Antibody substitutions against a RelE/ParE family toxin

The target is a type II toxin-antitoxin system RelE/ParE family toxin from Polynucleobacter.

Target sequence: MTTWTVHTLNTTVNDELEALPVDIRSKFVRVSGLLEQFGPQNVGMPHIGSLGDKFWEIRVSGQDGIARGIYIYSSGKKIIVLHVFIKKTQKTPPAALQMATRRAKQAKLI

Starting antibody Fv, numbered sequentially along each chain: VH: QVQLVQSGAEVKKPGASVKVSCKASGYTFALGLMHWVRQAPGQGLEWMGYILPLLGLTKYNEKFKGKATMTSDTSASTAYMELSSLRSDDTAVYYCARASFFSWLLAYWGQGTTVTVSS VL: DIVMTQSPSTLSASVGDRVTITCKASQSIYAQLAWYQQKPGKAPKLLISDASTLKSGVPSRFSGSGSGTEFTLTISSLQPDDFATYFCQQYYDSSVTFGQGTKLEIK

Backbone model:
């Protein structure tokens, strides 16, 4: 029986995570740990939410802003983070979803 | 820049235990996964598991469950791996390696700690 | 576990030769594969990530290709510094696995 895993798509996404302010990175790591430990069904709102079309987001905020990690589910209880970014407003920008979609297609995950 | 400095070589008798340390610098220690990898003499690399210090979250390769125990001390930026009930086939070099967040890409490695188990 | 199979186990070559080392995964790992170089008494050193992305500071004579289940590491013109053991690693699954290694020896 497999447990949930959270991992980034590639080194580009790793670099996006590394660029986050440390307080926001810490919260991102904590939510990711909760997802691995308890699964997304037991984590839920406000930490994650659906974006439609198989896309989901990890939601974190801190003193230095609001960050999102757009992800998809993959077989074997995998959460694959496709794009991480700082946002200026509460709405996820269309460009961010376009980026995640392009990366998912290039990786043949959709 | 990330540096991982491991404790020195150990010579042990069968049945003893050993605790290897890995002191990290150059990144936020609590936020990185610390992996352990062994290499028996003349053999390939074998993944043992990891710890996420922020949460104390561990995952072990099934082969090493009950043999290896991974812990950390965030105030000292140090990860530990303890091997119990040592046998001669536990003789190996043990590496710590840091991965970037929830990536299993082992980008930074310690220098290795040789553990020799002999009677 | 995802089994990684390297070939050949040992490769003899001369300075200036072009060499290719292959790595086969027991299931698709997409492009989540790394190549490492290891010299005697030293830790492995990351050369290539994401199957084909060269790590900063690694000479351009190293290249990687492949996706899915078959991957190659190519050294276009061997230098004396390149005689070492090479490992592939998959990081698609949280149960990380390595190929058994390819020892590249001077002919």
């Amino acid at each position: 029986m497999t447990t949930w895993t959270v991992h980034t798509l590639n080194t580009t996404v790793n670099d996006e995570l590394e660029a986050l302010p440390v307080d926001i990175r810490s919260k991102f790591v904590r939510v990711s740990g909760l997802l691995e430990q308890f699964g997304p069904q037991n984590v839920g709102m406000p930490h994650i939410g659906s974006l439609g079309d198989k896309f989901w987001e990890i939601r974190v905020s801190g003193q230095d802003g609001i960050a999102r990690g757009i992800y998809i589910y993959s077989s074997g209880k995998k959460i694959i983070v496709l794009h991480v970014f700082i946002k200026k407003t509460q709405k996820t920008p269309p460009a961010a979803l376009q980026m995640a979609t392009r990366r998912a297609k290039q990786a043949k995950l959709i | 820049q990330v540096q991982l400095v491991q404790s020195g070589a150990e010579v042990k008798k069968p049945g003893a235990s050993v605790k290897v340390s890995c002191k990290a610098s150059g990144y936020t220690f609590a936020l990185g996964l610390m992996h352990w990898v062994r290499q028996a003499p003349g053999q390939g690399l074998e993944w043992m598991g990891y710890i996420l210090p922020l949460l104390g979250l561990t995952k072990y390769n099934e082969k090493f469950k009950g043999k290896a125990t991974m812990t950390s001390d965030t105030s000292a930026s140090t990860a530990y791996m303890e091997l119990s009930s040592l046998r001669s086939d536990d003789t190996a070099v043990y590496y710590c390696a840091r991965a970037s967040f929830f990536s299993w890409l082992l980008a930074y490695w310690g220098q290795g700690t040789t553990v020799t188990v002999s009677s | 576990d995802i089994v990684m199979t390297q070939s050949p186990s040992t490769l003899s070559a001369s300075v200036g030769d072009r060499v290719t080392i292959t790595c086969k995964a027991s299931q698709s790992i997409y492009a989540q594969l790394a190549w490492y170089q290891q010299k005697p008494g030293k830790a492995p050193k990351l050369l290539i990530s994401d199957a084909s992305t060269l790590k900063s500071g690694v000479p351009s004579r190293f290249s990687g290709s492949g996706s899915g289940t078959e991957f190659t590491l190519t050294i276009s013109s061997l230098q004396p510094d390149d005689f070492a053991t090479y490992f592939c690693q998959q990081y698609y699954d949280s149960s990380v696995t390595f190929g058994q290694g390819t020892k590249l020896e001077i002919k």

Every structure and binding outcome here is a computed prediction rather than a measurement.

Round 1. Q: Heavy Leu55 rests against target Arg30 and Gly33. What does L55W do? A: Predicted affinity falls sharply, and the starting design remains the incumbent. The variant cannot be placed reliably on the target, so its contacts are unknown. Tryptophan may be too bulky to sit so close to this helix.

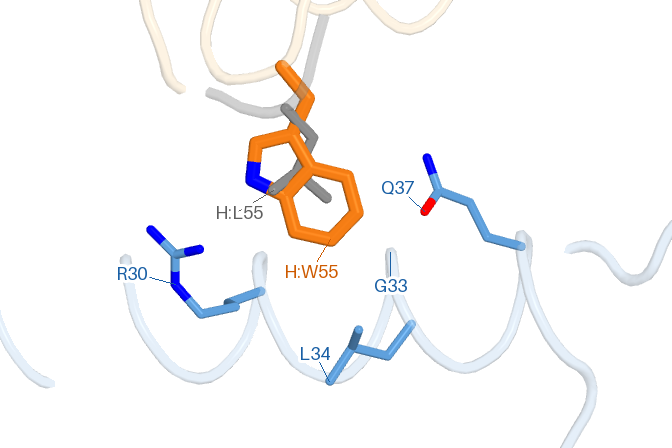
Heavy L55W near target Arg30, Gly33, Leu34 and Gln37, with the old side chain gray, the new one orange and target residues blue. The close-ups each come from a single predicted structure, whose polar contacts are dashed; the description keeps to bonds found in a majority of the models.

Round 2. Q: Heavy Gly32 has no consistent contact with the target. How does G32Y fare? A: It outperforms in silico and becomes the incumbent. The tyrosine lies against target Glu18 and hydrogen-bonds to it, while heavy Trp104 picks up target Thr5. These gains apparently outweigh losing heavy Arg98's salt bridge to Glu18 and heavy Lys59's hydrogen bond to the target Trp4 backbone.

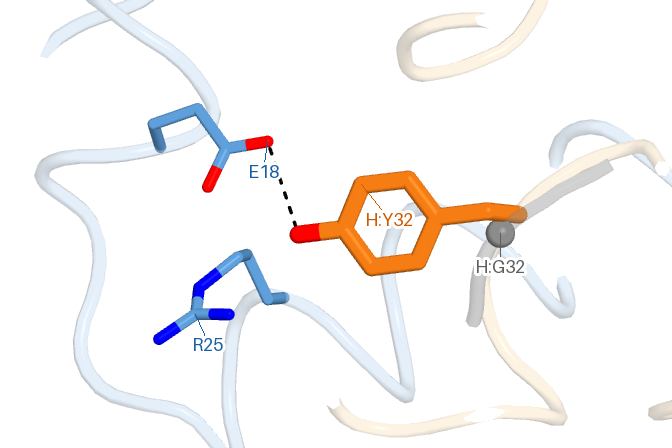
Heavy G32Y beside target Glu18 and Arg25.

Round 3. Q: Heavy Leu54 touches target Val29 and Arg30. What follows from L54Q? A: Predicted affinity holds about level, and leucine stays. Glutamine still touches Val29 and hydrogen-bonds to target Ser26 and the backbone of Ser26 and Arg30. These bonds may only repay the cost of taking an amide out of water.

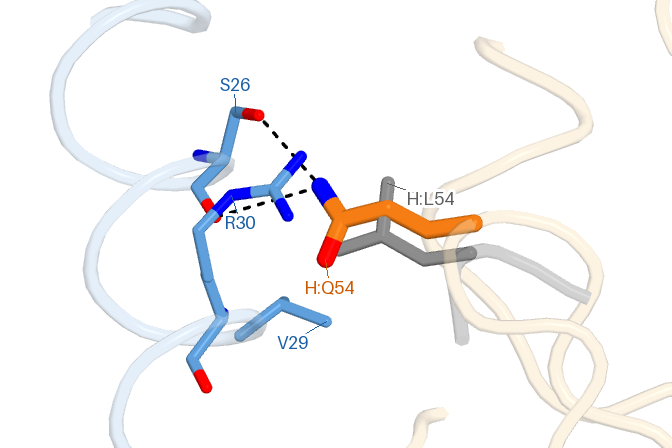
Heavy L54Q with target Ser26, Val29 and Arg30.

Round 4. Q: Heavy Tyr32 meets target Glu18 through packing and a hydrogen bond. What about Y32K? A: Binding is expected to be similar, so the incumbent stands. Lysine forms a salt bridge with Glu18, which plausibly compensates for the tyrosine's contacts.

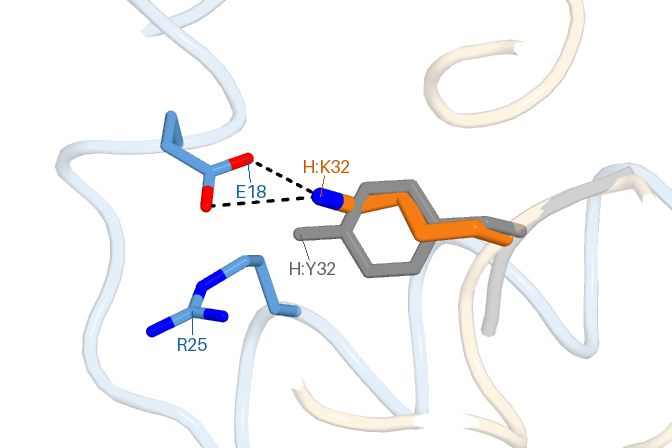
Heavy Y32K beside target Glu18 and Arg25.

Round 5. Q: How does heavy Y32F, which removes the hydroxyl from that same tyrosine, compare? A: It is expected to be a weaker binder and is dropped. The ring still lies against target Glu18, but the hydrogen bond is gone, suggesting that the polar contact is part of tyrosine's value.

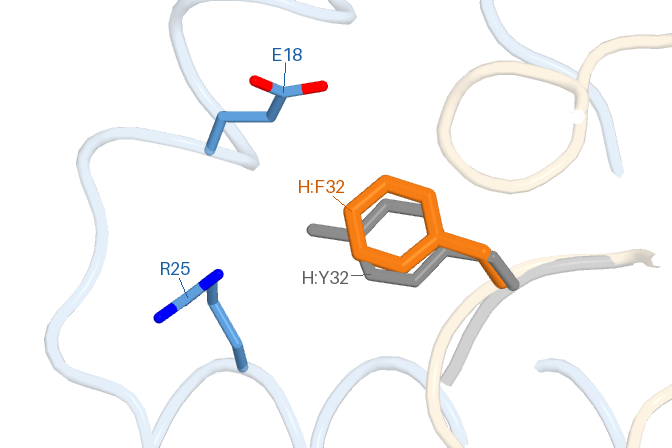
Heavy Y32F beside target Glu18 and Arg25.

Round 6. Q: Heavy Leu31 sits against target Ser26 and Val29. What is the effect of L31Y? A: Predicted affinity falls, and leucine stays. Tyrosine touches the same two residues, and heavy Lys59 gains contact with target Thr5, so the contacts leave the decline unexplained.

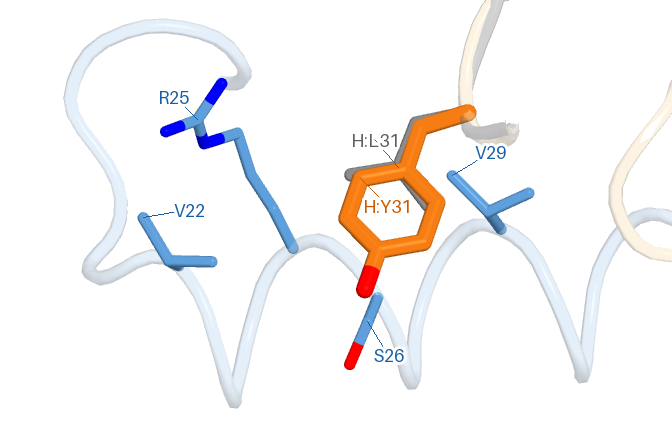
Heavy L31Y with target Val22, Arg25, Ser26 and Val29.

Round 7. Q: Light Ser94 touches Thr5 on a target strand. What happens with S94D? A: The variant roughly ties in silico and is not kept. Aspartate preserves the Thr5 contact, while neighboring light Asp93 loses its salt bridge to target Lys78. The added charge appears to find no partner.

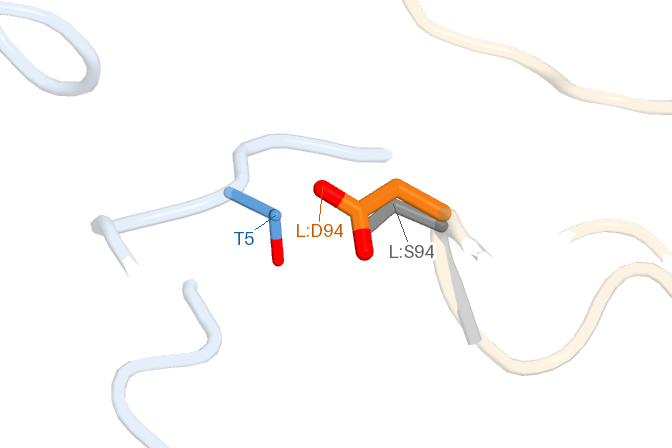
Light S94D next to target Thr5.

Round 8. Q: Back at heavy Tyr32, the hydrogen-bond partner of target Glu18, what does Y32R do? A: It underperforms in silico, so tyrosine remains. Arginine forms a salt bridge with Glu18, as lysine does, and the contacts do not explain their different results. Side-chain shape may matter alongside charge.

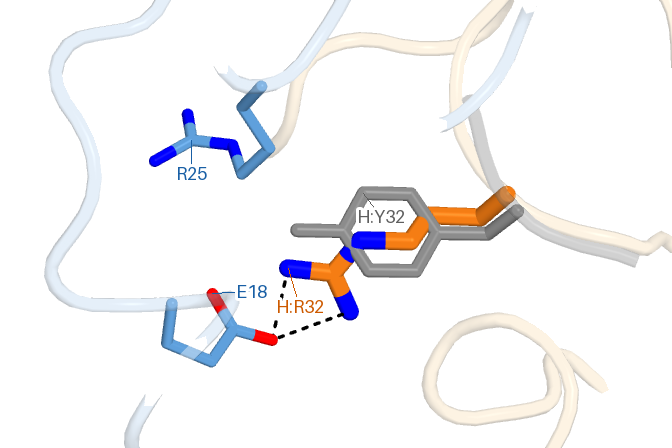
Heavy Y32R beside target Glu18 and Arg25.

Round 9. Q: Heavy Phe102 nestles among target Val6, Val29, Ser32 and Glu36, with a hydrogen bond between its backbone and that of target Thr8. How does F102W fare? A: Predicted affinity hardly moves, and the incumbent stands. Tryptophan keeps the first three contacts but loses Glu36 and the backbone bond. Heavy Thr28 gains target Val22, while heavy Leu31, Leu55 and Ser100 each lose a contact. The interface seems to adjust around the larger ring without net benefit.

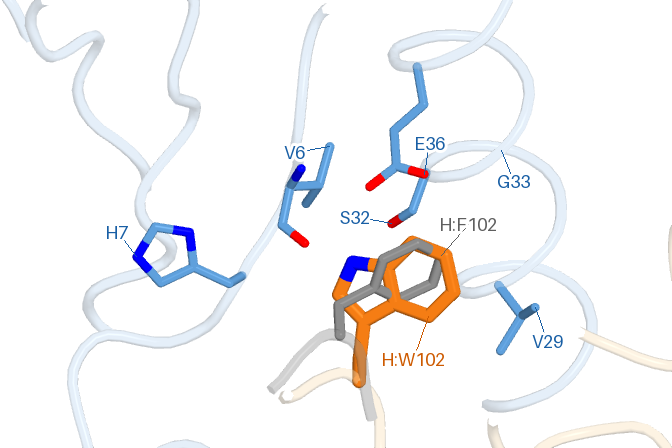
Heavy F102W among target Val6, Val29, Ser32 and Glu36.

Round 10. Q: Heavy Leu52 leans on target Val29. What comes of L52D? A: It is expected to be a much weaker binder and is discarded. No dependable model of the complex emerges. A likely cause is that aspartate removes hydrophobic packing and puts a charge against a nonpolar side chain.

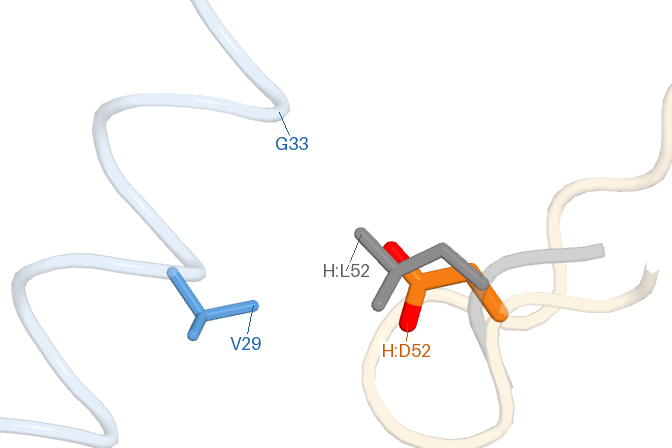
Heavy L52D near target Val29 and Gly33.

Round 11. Q: Heavy Trp104 covers target Thr5 and His7. What does W104H change? A: Modelled binding is about the same, and tryptophan stays. Histidine makes no lasting target contact. Nearby, heavy Phe101 trades target Leu17 for Ser32 and Gly33, heavy Ser100 switches from packing to hydrogen bonding with target Asn14, and heavy Leu31 loses target Val29. Either these shifts compensate or the large ring contributes little.

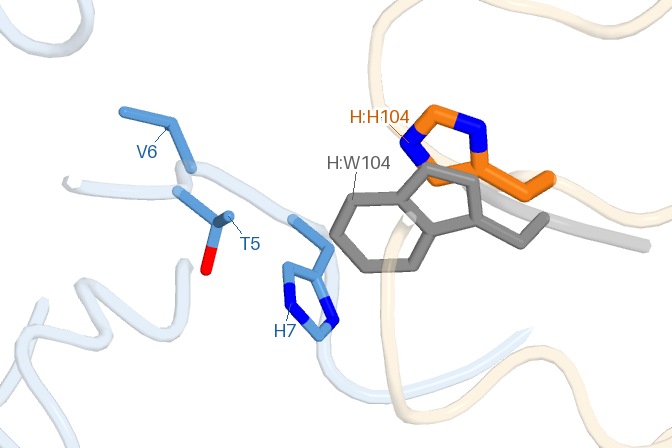
Heavy W104H with target Thr5, Val6 and His7.

Round 12. Q: Heavy Ser100 rests against target Asn14. How does S100R compare? A: Predicted affinity rises, giving a new incumbent. Arginine keeps the Asn14 contact and forms a salt bridge with target Asp15. The heavy Phe101 backbone now bonds to Asn14, and heavy Thr28 and Phe102 reach target Val22 and Leu17, respectively, though heavy Leu55 and Leu57 each lose a contact. The benefit may come from a better overall fit of the loop along this acidic helix.

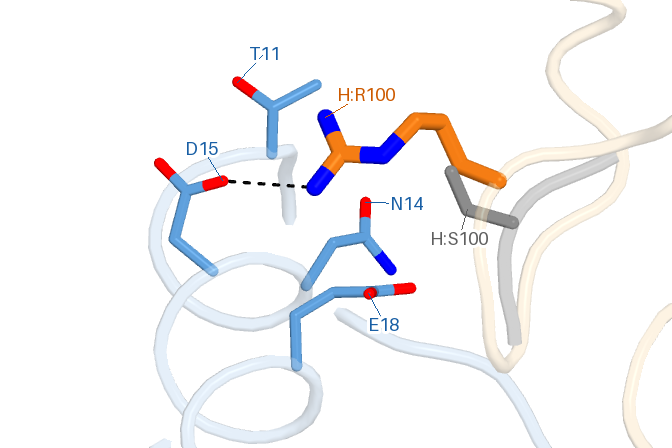
Heavy S100R with target Thr11, Asn14, Asp15 and Glu18.

Round 13. Q: Light Tyr92 hydrogen-bonds to target Ser74 and meets target Lys78 through packing and a backbone hydrogen bond. What about Y92H? A: The substitution is expected to hurt and is left behind. Histidine keeps the backbone bond and adds another hydrogen bond to Lys78, but the packing, the Ser74 bond and light Asp93's salt bridge to Lys78 disappear. Tyrosine's larger ring probably supports the lysine better.

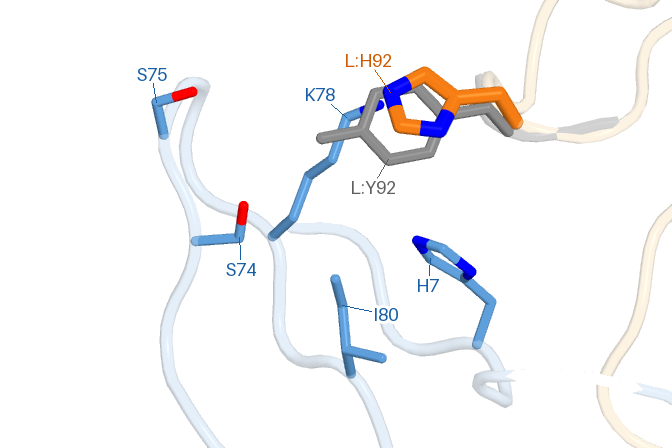
Light Y92H near target His7, Ser74, Lys78 and Ile80.

Round 14. Q: Heavy Phe102 now touches target Val6, Leu17, Phe28, Val29 and Ser32, and retains its backbone bond to Thr8. What does F102L do? A: It is expected to help and joins the incumbent. Leucine keeps only the backbone bond and the Leu17 contact, so added contacts cannot explain the gain. A smaller hydrophobic side chain may settle with less strain.

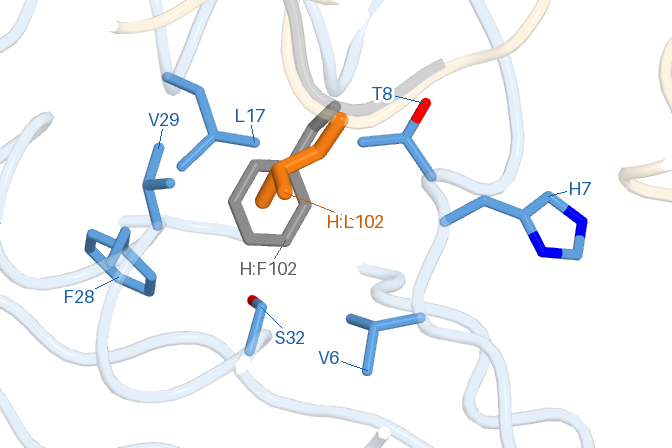
Heavy F102L among target Val6, Thr8, Leu17, Phe28, Val29 and Ser32.

Round 15. Q: Heavy Arg100 now forms salt bridges with target Asp15 and Glu18 while touching Asn14. How does R100K fare? A: It underperforms in silico, and arginine stays. Lysine touches target Thr11 and Asn14 but bridges only to Asp15, and heavy Phe101 also loses its packing and backbone bond with Glu18. Despite new backbone bonds elsewhere, the looser hold on Glu18 may contribute.

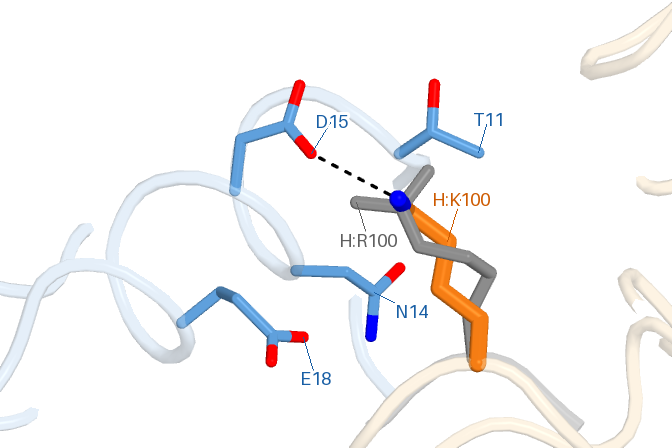
Heavy R100K with target Thr11, Asn14, Asp15 and Glu18.

Round 16. Q: What happens when heavy R100N replaces that doubly bridged arginine with a neutral amide? A: Predicted affinity is essentially unchanged, and the incumbent stands. Asparagine touches and hydrogen-bonds to target Asn14. Both salt bridges vanish, along with heavy Phe101's contacts to target Glu18, so losing Glu18 cannot alone explain lysine's result. The Asn14 bond may make up the difference.

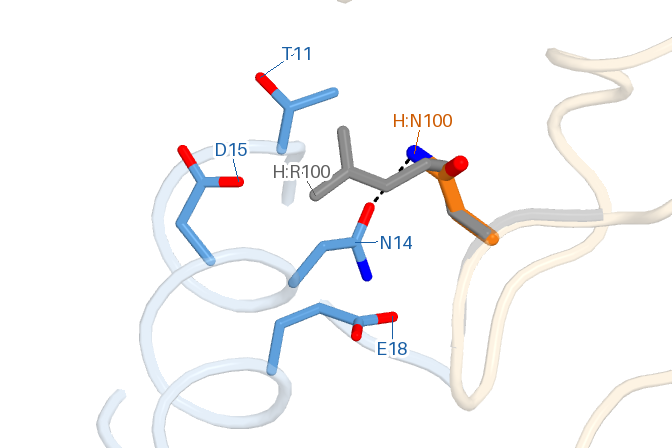
Heavy R100N with target Thr11, Asn14, Asp15 and Glu18.

The best design overall carries heavy G32Y, S100R and F102L, and is expected to be a much stronger binder than the start, with a confidently modelled interface.

Final sequence: VH: QVQLVQSGAEVKKPGASVKVSCKASGYTFALYLMHWVRQAPGQGLEWMGYILPLLGLTKYNEKFKGKATMTSDTSASTAYMELSSLRSDDTAVYYCARARFLSWLLAYWGQGTTVTVSS VL: DIVMTQSPSTLSASVGDRVTITCKASQSIYAQLAWYQQKPGKAPKLLISDASTLKSGVPSRFSGSGSGTEFTLTISSLQPDDFATYFCQQYYDSSVTFGQGTKLEIK

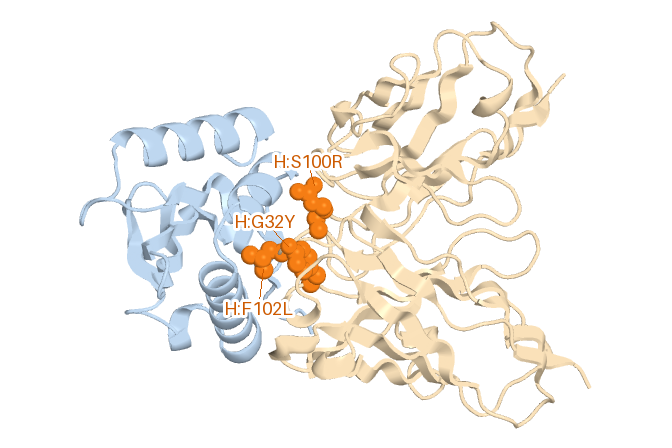
The whole final complex, with the target pale blue, the binder pale orange and side chains that differ from the start as orange spheres.

Against this target, the predictions favor hydrophobic side chains around target Val29, supplied by heavy Leu31, Leu52, Leu54 and Phe101, although glutamine is tolerated at heavy 54. At heavy 102, where the backbone pairs with target Thr8, they prefer leucine to phenylalanine.

Along the target helix bearing Asn14, Asp15 and Glu18, they favor well-fitted polar partners: tyrosine or lysine at heavy 32, and arginine or asparagine at heavy 100. They also favor keeping light Tyr92, which holds target Lys78 together with light Asp93. Light Gln32 and Asp50 add hydrogen bonds along target His7 to Thr11, but go untested.

The substitutions to avoid, by these predictions, are above all aspartate at heavy 52 and tryptophan at heavy 55, followed by tyrosine at heavy 31, phenylalanine or arginine at heavy 32, lysine at heavy 100 and histidine at light 92.